The target was a phage associated protein from Neisseria, possibly a single domain of it.

Target sequence: MMSGLSDIDKVYQGVVDLHNAEQVVSREALAETTGLKMSEITKFTKLLVEHGKIYRVTRGIFKPAIGFGETRPVSVSVLDSGMGVLEIGDTVLHLNPQEMRSLGALMSGFGQQFSSIQMGREFSVLRNYLECSAKNGRLDL

Starting minibinder sequence: SPKVHQYISVPIRSKYKARKLRRRLVPLLRRFVREHGLRGKLRVLALRVERVEAPGGPYYNVFLAVVYPEALADRVRRALFKAVDRLVREVMQ

This is the structural model for those sequences.
């Protein structure tokens, strides 16, 4: 194993360390923490943003990007009859036209303002959170 | 009658990987068409890379929409879904 981190890896670790210490992750703080020049911090933060390892909160302020966990691809196939097939990862659901219309109605308010994946992910996270809370008896409903 | 098939990838943090995936999807679709006898029968309606603003940072999706004959759908639908998903996972590694 190499004894030192590459300069870009040092910048990434600086973002993580400052974030975990609940400090503002600025270019200036990164330069101080890493010992690198401001020009190098600007270069490496730009690359880290482009590669999706960190994101820009506002100009000059960064956070580590959050992982998605176990996210599955989604597909929908529709016949002229209105019959449909919904696939999420390895799960396959066959829907009749009424089911397709009902599902569409439920999702339509969210899909127009957000990508269907973003809306589906947020909806699934909320549903799972509520179901887990109810099962664990932590939710006083 | 034609079958419309729409696909959205897993979320991709890296813009470079999302662009690479988009570029690699065209050769994959051409090979898929050849292997399944779909020449002149499968048409690409959309192939897009979308940026999404989200909590925890922006991400990218690859959106693909195709049309192909309904008579072939039972076999082709699943095979296409898996072929695209495999490519996505290879690019993200």
């Amino acid at each position: 194993m190499m004894s030192g981190l590459s300069d870009i890896d040092k910048v990434y670790q600086g973002v993580v360390d400052l974030h975990n210490a609940e400090q503002v992750v600025s270019r200036e703080a990164l330069a101080e923490t890493t010992g690198l020049k401001m020009s190098e911090i600007t270069k490496f933060t730009k690359l880290l943003v482009e590669h999706g390892k960190i994101y820009r909160v506002t100009r000059g302020i960064f956070k580590p990007a959050i992982g998605f966990g176990e996210t599955r691809p989604v597909s929908v196939s529709v016949l002229d009859s209105g019959m449909g097939v919904l696939e999420i990862g390895d799960t396959v659901l066959h829907l009749n036209p009424q089911e397709m219309r009902s599902l569409g109605a439920l999702m339509s308010g969210f899909g127009q303002q957000f990508s269907s994946i973003q809306m589906g992910r947020e909806f699934s996270v909320l549903r799972n959170y509520l179901e887990c809370s109810a099962k664990n008896g932590r939710l006083d409903l | 009658s034609p079958k419309v098939h729409q696909y959205i990838s897993v979320p991709i943090r890296s813009k470079y990987k999302a662009r690479k995936l988009r570029r690699r999807l065209v050769p994959l679709l051409r090979r898929f068409v050849r292997e399944h006898g779909l020449r002149g029968k499968l048409r690409v309606l959309a192939l897009r890379v979308e940026r999404v603003e989200a909590p925890g940072g922006p991400y990218y999706n690859v959106f693909l929409a195709v049309v192909y004959p309904e008579a072939l759908a039972d076999r082709v639908r699943r095979a296409l879904f898996k072929a695209v998903d495999r490519l996505v996972r290879e690019v993200m590694q």

All structures and shifts in binding described here were predicted by computation, and none was confirmed by measurement.

The first variant carried V10D. Val10, in the binder's first strand, had packed against target Arg72 and Pro73. The change was thought to leave the binder far less able to bind. No reliable pose emerged, so the new contacts were unknown. Aspartate is charged and poorly suited to β-strands, and it probably could not replace a nonpolar contact with the proline ring. The starting design remained the current lead.

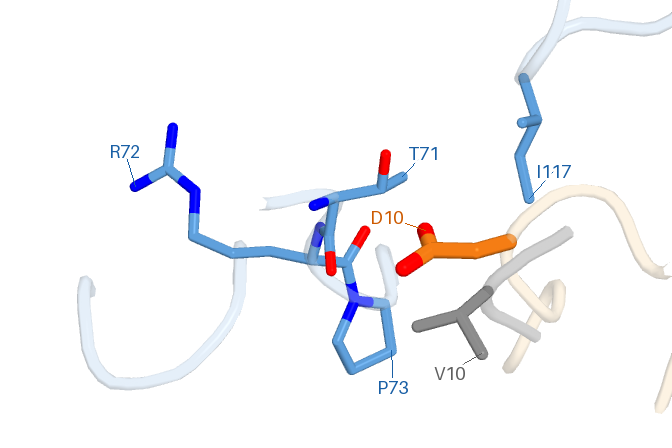
V10D laid onto the earlier pose near target Arg72 and Pro73, with the old side chain gray, the new one orange and target residues blue. Only one of the repeated predictions is pictured each time, with dashes for its possible hydrogen bonds; only those that persist from model to model count as bonds in the text.

Next came K3G/S9T. Binder Lys3, in the N-terminal loop, had rested on target Ser77 and Leu79, while Ser9, in the first strand, had no steady contact. The predicted effect on binding was strongly favorable, and this variant became the current lead. The backbone of Gly3 hydrogen-bonded to target Asp80, and Thr9 paired backbone to backbone with target Val74. The strand also changed register, with binder His5 replacing Val4 opposite target Val78. Glycine's flexibility and threonine's preference for strands may both have helped, but neither change was tested alone.

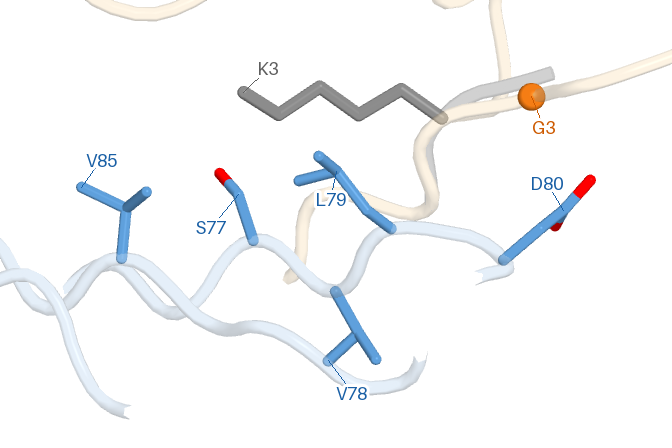
K3G beside target Ser77, Leu79 and Asp80.

G56V/R77I altered two separate regions of the binder. Gly56, in a loop, had shared a backbone hydrogen bond with target Ile66. Arg77, in the second helix, had packed on target Ser77, Val85 and Glu87, forming a salt bridge with the glutamate. Given these changes, the variant was expected to fall far short of the current lead in binding. It yielded no trustworthy pose. Isoleucine cannot form the salt bridge, and valine may have strained the loop, but their effects could not be separated.

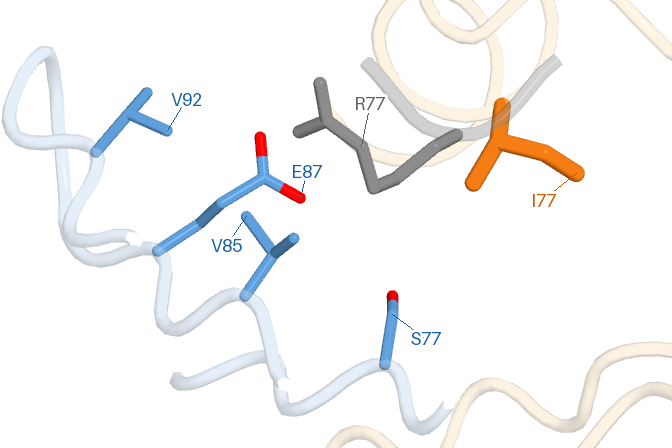
R77I laid onto the earlier pose near target Ser77, Val85 and Glu87.

G56E returned to the binder glycine that bonded to the backbone of target Ile66. It was thought to leave the binder about as able to bind as before, and the current lead was kept. In a shifted pose, Glu56 lay against target Ile66 and Phe68 without that bond. The new packing may have offset the loss, and the position evidently did not require glycine.

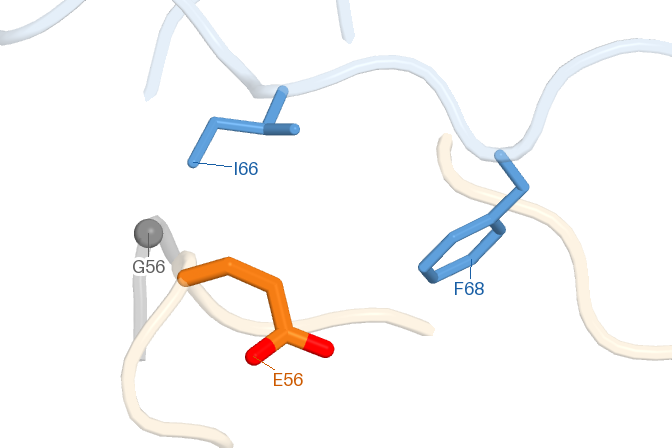
G56E near target Ile66 and Phe68, with the old binder laid onto the new pose.

P2N replaced a proline in the binder's N-terminal loop that had only grazed target Asp80. The computed effect on binding was unfavorable, so the change was dropped. Asn2 hydrogen-bonded to Asp80, but binder Gly3 lost its own bond there, and Val4 displaced His5 opposite target Val78, as in the starting design. This slip in register may have cost more than the new bonding supplied.

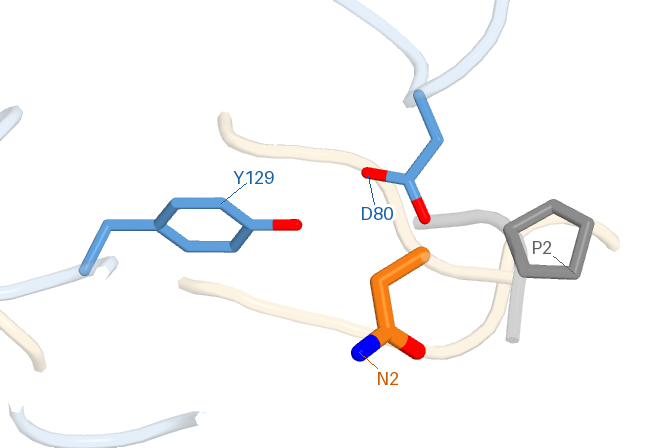
P2N near target Asp80 and Tyr129, with the old binder laid onto the new pose.

Y16D changed a tyrosine in the binder's first helix that had packed on target His51. The variant was expected to roughly equal the current lead in binding and was not adopted. Asp16 gave up the packing and sat near the like charge of target Glu50. That both were tolerated suggested that this side chain contributed little.

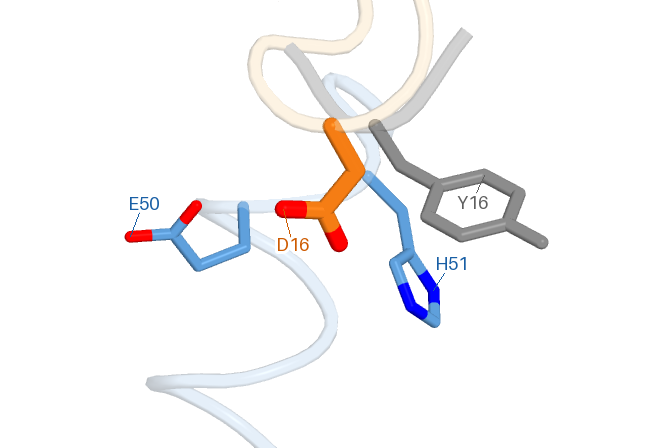
Y16D beside target Glu50 and His51.

Y7F/G56E combined a change in the binder's first strand with the earlier loop change. Tyr7 had paired with the backbone of target Val76, and Gly56 with that of target Ile66. The pair was thought to leave binding essentially unchanged and was not carried forward. Phe7 preserved the strand pairing, and Glu56 again lay on target Ile66 and Phe68. Since G56E alone had also been neutral, the tyrosine hydroxyl appeared dispensable.

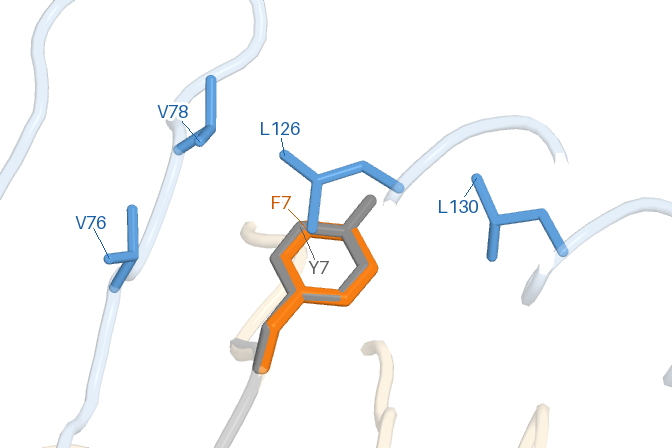
Y7F near target Val76, Val78 and Leu126, with the old binder laid onto the new pose.

F81N addressed the binder's second helix, where Phe81 had spread across target Pro73, Val74, Ser75, Glu87 and Ile88. The prediction for binding was unfavorable, and phenylalanine stayed. Asn81 hydrogen-bonded to target Ser75 and Glu87, while the binder's first strand slipped toward its original register. Small polar contacts probably could not make up for the broad surface the ring had covered.

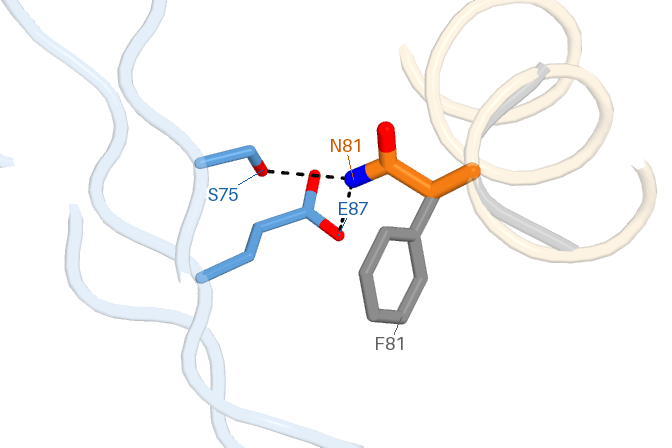
F81N near target Ser75 and Glu87, with the old binder laid onto the new pose.

In R13Y/Y59F, both changes were to binder residues outside the paired strand. Arg13, in a loop, had packed on target Gly52 and Phe68 and hydrogen-bonded to the backbone of target Ile66. Tyr59, in the third strand, had no steady contact. The variant was expected to bind far more weakly than the current lead and was discarded. Tyr13 touched only target Gly67, and Phe59 made no lasting contact. Losing arginine's reach and hydrogen bond was the likelier cause, although neither change was isolated.

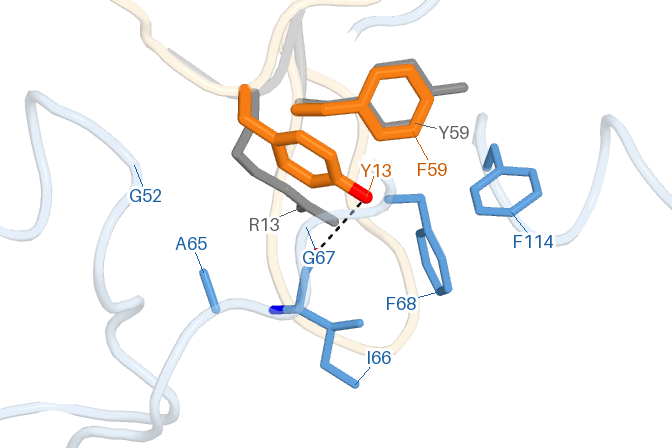
R13Y/Y59F near target Gly52, Ile66, Gly67 and Phe68.

K82P changed a lysine in the binder's second helix that had formed a salt bridge with target Asp90. It was thought to leave the binder less able to bind and was set aside. Pro82 made no steady contact, and binder Val4 again took over the pairing with target Val78. Proline lacks both the charge and the backbone NH that a helix uses, so the lost bridge and a distorted helix were each plausible causes.

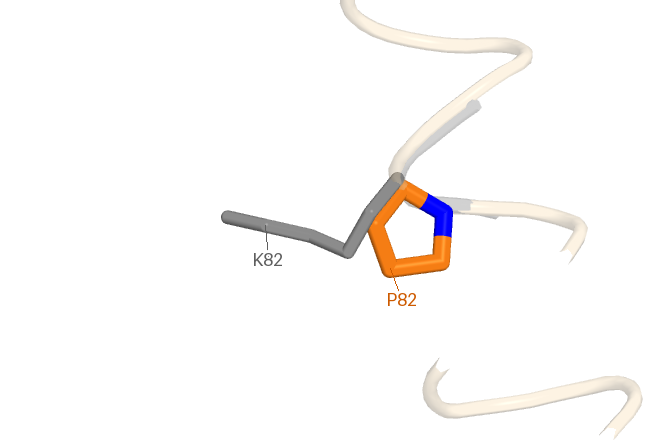
K82P, with the old binder laid onto the new pose and no target residue close enough to be drawn.

F81T revisited the binder ring that covered the target around Pro73, Ser75 and Glu87. Its modelled effect on binding was strongly unfavorable, and the current lead stood. Thr81 only brushed target Ser75 and Glu87. As the pose moved, binder Arg78 lost its salt bridge with Glu87 and its hydrogen bond to the backbone of target Gly89. Together with F81N, this suggested that a large nonpolar side chain here helped seat the helix.

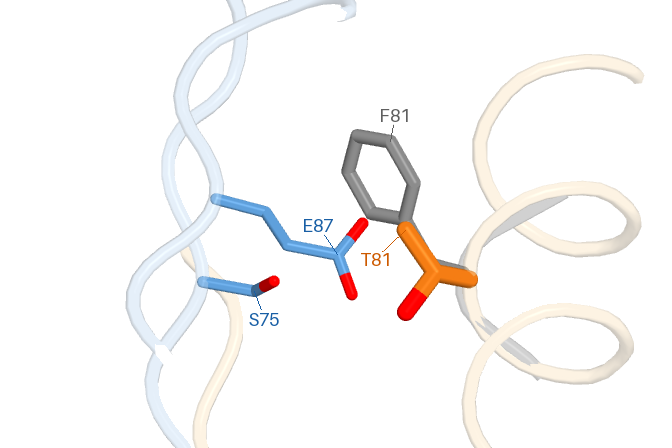
F81T near target Ser75 and Glu87, with the old binder laid onto the new pose.

K15A shortened a lysine in the binder's first helix that had both packed on target Glu50 and bonded to its backbone. The variant was expected to bind about as well as the current lead and did not replace it. Ala15 lost the packing but kept the backbone hydrogen bond, which was presumably the more useful part of the contact.

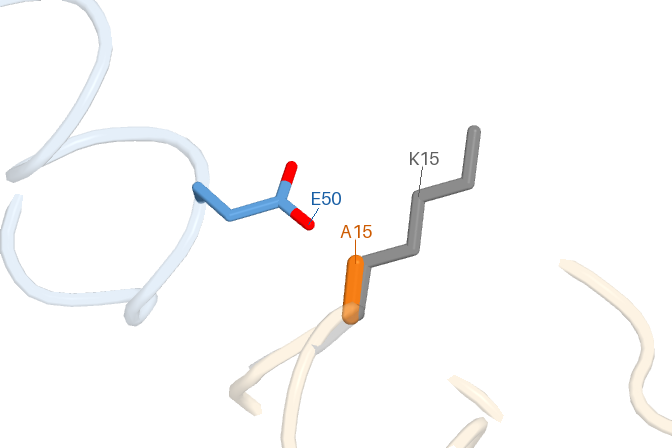
K15A beside target Glu50, with the old binder laid onto the new pose.

P58K replaced a binder loop proline that had rested on target Tyr55. The change was thought to weaken binding and was not kept. The pose shifted, and Lys58 left Tyr55, making only a glancing contact with target Val49. Proline probably offered both a compact surface for the aromatic ring and a stiffer loop, which a flexible lysine could not reproduce.

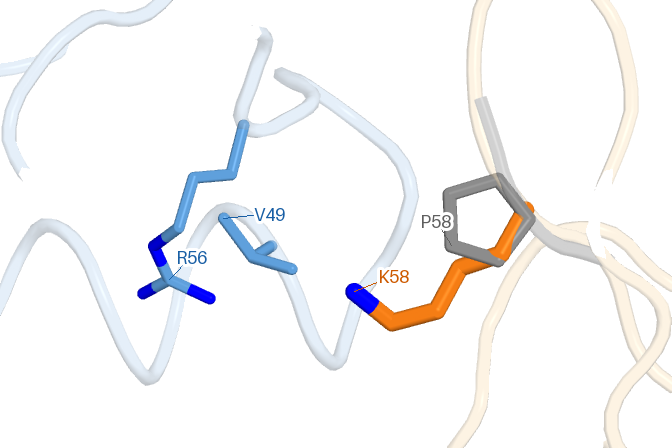
P58K near target Val49 and Arg56, with the old binder laid onto the new pose.

P11A changed a proline in the binder's first strand that had packed on target Thr71 and hydrogen-bonded to it through the backbone. The predicted effect on binding was favorable, and the variant became the current lead, now carrying K3G/S9T/P11A. Ala11 only skimmed target Phe68 and Thr71, while binder Arg78 gained packing on target Val92 and lost a salt bridge with target Asp90. These contacts did not explain the gain, though removing proline may have relaxed the strand.

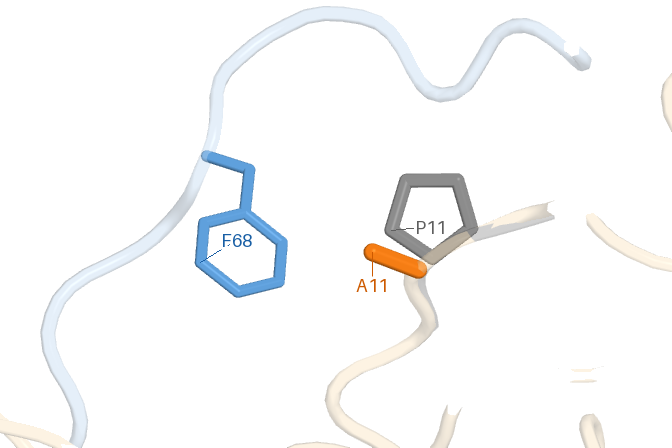
P11A near target Phe68, with the old binder laid onto the new pose.

H5M altered the binder strand residue that paired with the backbone of target Val78. With this change, binding was expected to match that of the current lead closely, and histidine was retained. Met5 kept the pairing, although the pose shifted and binder Glu70 lost a hydrogen bond to target Asp80. The position seemed to work mainly through its backbone.

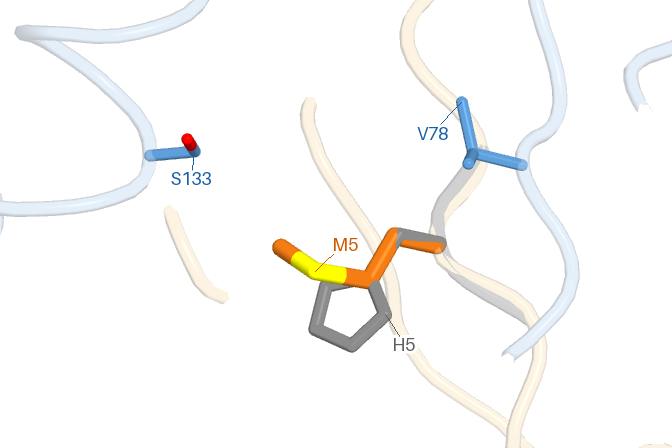
H5M near target Val78 and Ser133, with the old binder laid onto the new pose.

T9I/G57Y joined a strand change to a loop change. Binder Thr9 had paired with target Val74 and packed on target Phe114, while Gly57 had scarcely reached target Tyr55. The pair was thought to leave the binder much less able to bind and was rejected. Ile9 kept the pairing but lost the packing. Tyr57 lay on target Ile66 and Phe68, and binder Gly56 lost its bond to Ile66. Either change could have been responsible.

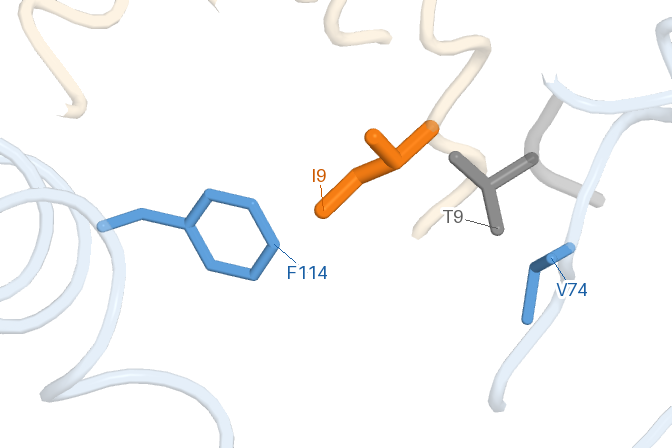
T9I beside target Val74 and Phe114.

G57N changed only the binder glycine at the edge of target Tyr55. The computed effect on binding was strongly unfavorable, and the current lead stayed. Asn57 packed on target Tyr55 and Ala65 and hydrogen-bonded to the backbone of target Ile66. Meanwhile, binder Gly56 and Tyr16 lost their backbone bonds to target Ile66 and Glu50, respectively. Because G56E had shed the Ile66 bond without a predicted penalty, that loss alone seemed insufficient. More likely, the loop needed glycine's small size or backbone freedom at position 57, which would also fit the T9I/G57Y result.

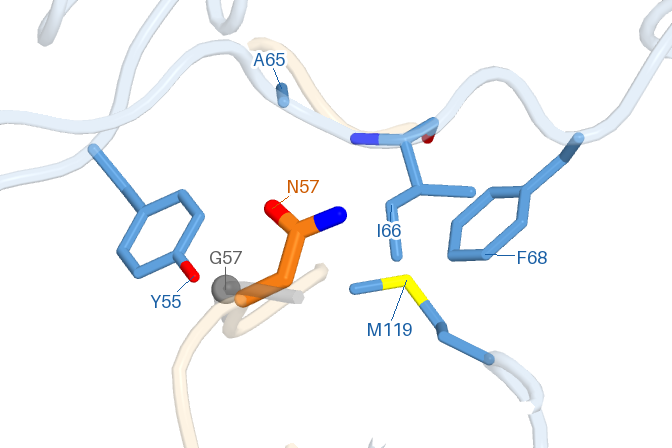
G57N near target Tyr55, Ala65 and Ile66, with the old binder laid onto the new pose.

R48E/F63Y changed the binder's second and third strands. Arg48 had no steady contact, and Phe63 had packed on target Gln118. The variant was expected to be about level with the current lead in binding and was not taken up. Neither new residue held a contact, while binder Ala11 settled against target Phe68. Both positions appeared peripheral.

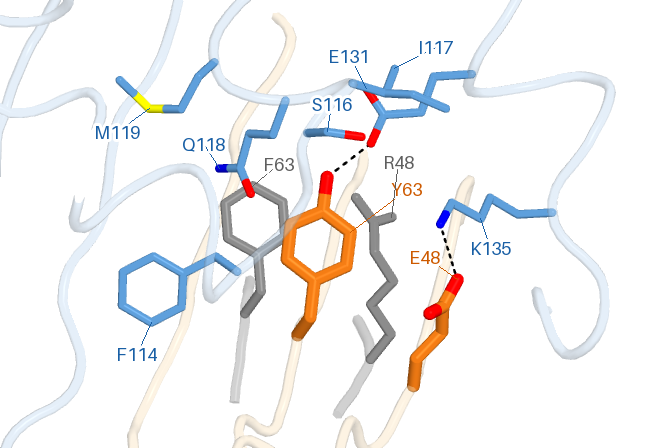
R48E/F63Y near target Phe114, Gln118 and Glu131.

The best design overall was therefore K3G/S9T/P11A, which had a confidently modelled interface and was predicted to bind far better than the starting design.

Final sequence: SPGVHQYITVAIRSKYKARKLRRRLVPLLRRFVREHGLRGKLRVLALRVERVEAPGGPYYNVFLAVVYPEALADRVRRALFKAVDRLVREVMQ

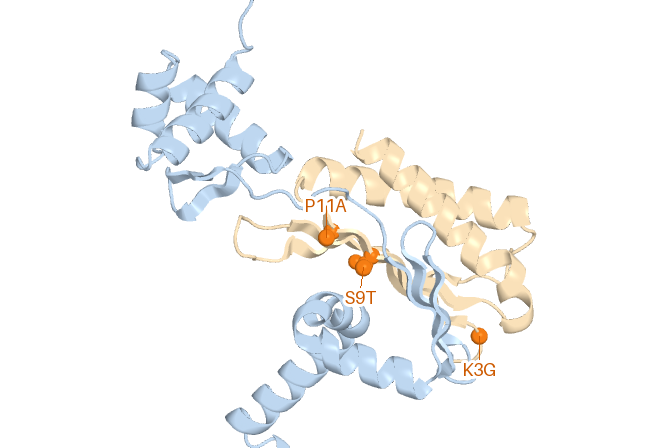
The final complex, with the target pale blue, the binder pale orange and the side chains that differ from the start shown as orange spheres.

Above all, the predictions favored a binder strand paired with the target's edge, with binder residues 5, 7 and 9 opposite target Val78, Val76 and Val74. Positions 5 and 7 tolerated other bulky side chains. Glycine at 3 and threonine at 9 were favored as a pair, along with proline at 2, nonpolar valine at 10 against target Pro73, and alanine over proline at 11.

In the binder's second helix, the predictions favored a large aromatic residue at 81, flanked by Arg77, Arg78 and Lys82 facing target Glu87 and Asp90, although the individual value of those charges was not established. In the loops, they favored glycine at 57, proline at 58 against target Tyr55 and, less certainly, arginine at 13 reaching target Ile66 and Phe68. Binder positions 15, 16, 48, 56 and 63 each accepted a substitution. The changes to avoid were aspartate at 10, small polar residues at 81, proline at 82, a larger residue at 57, lysine at 58, and new hydrogen bonds gained at the expense of the strand's register.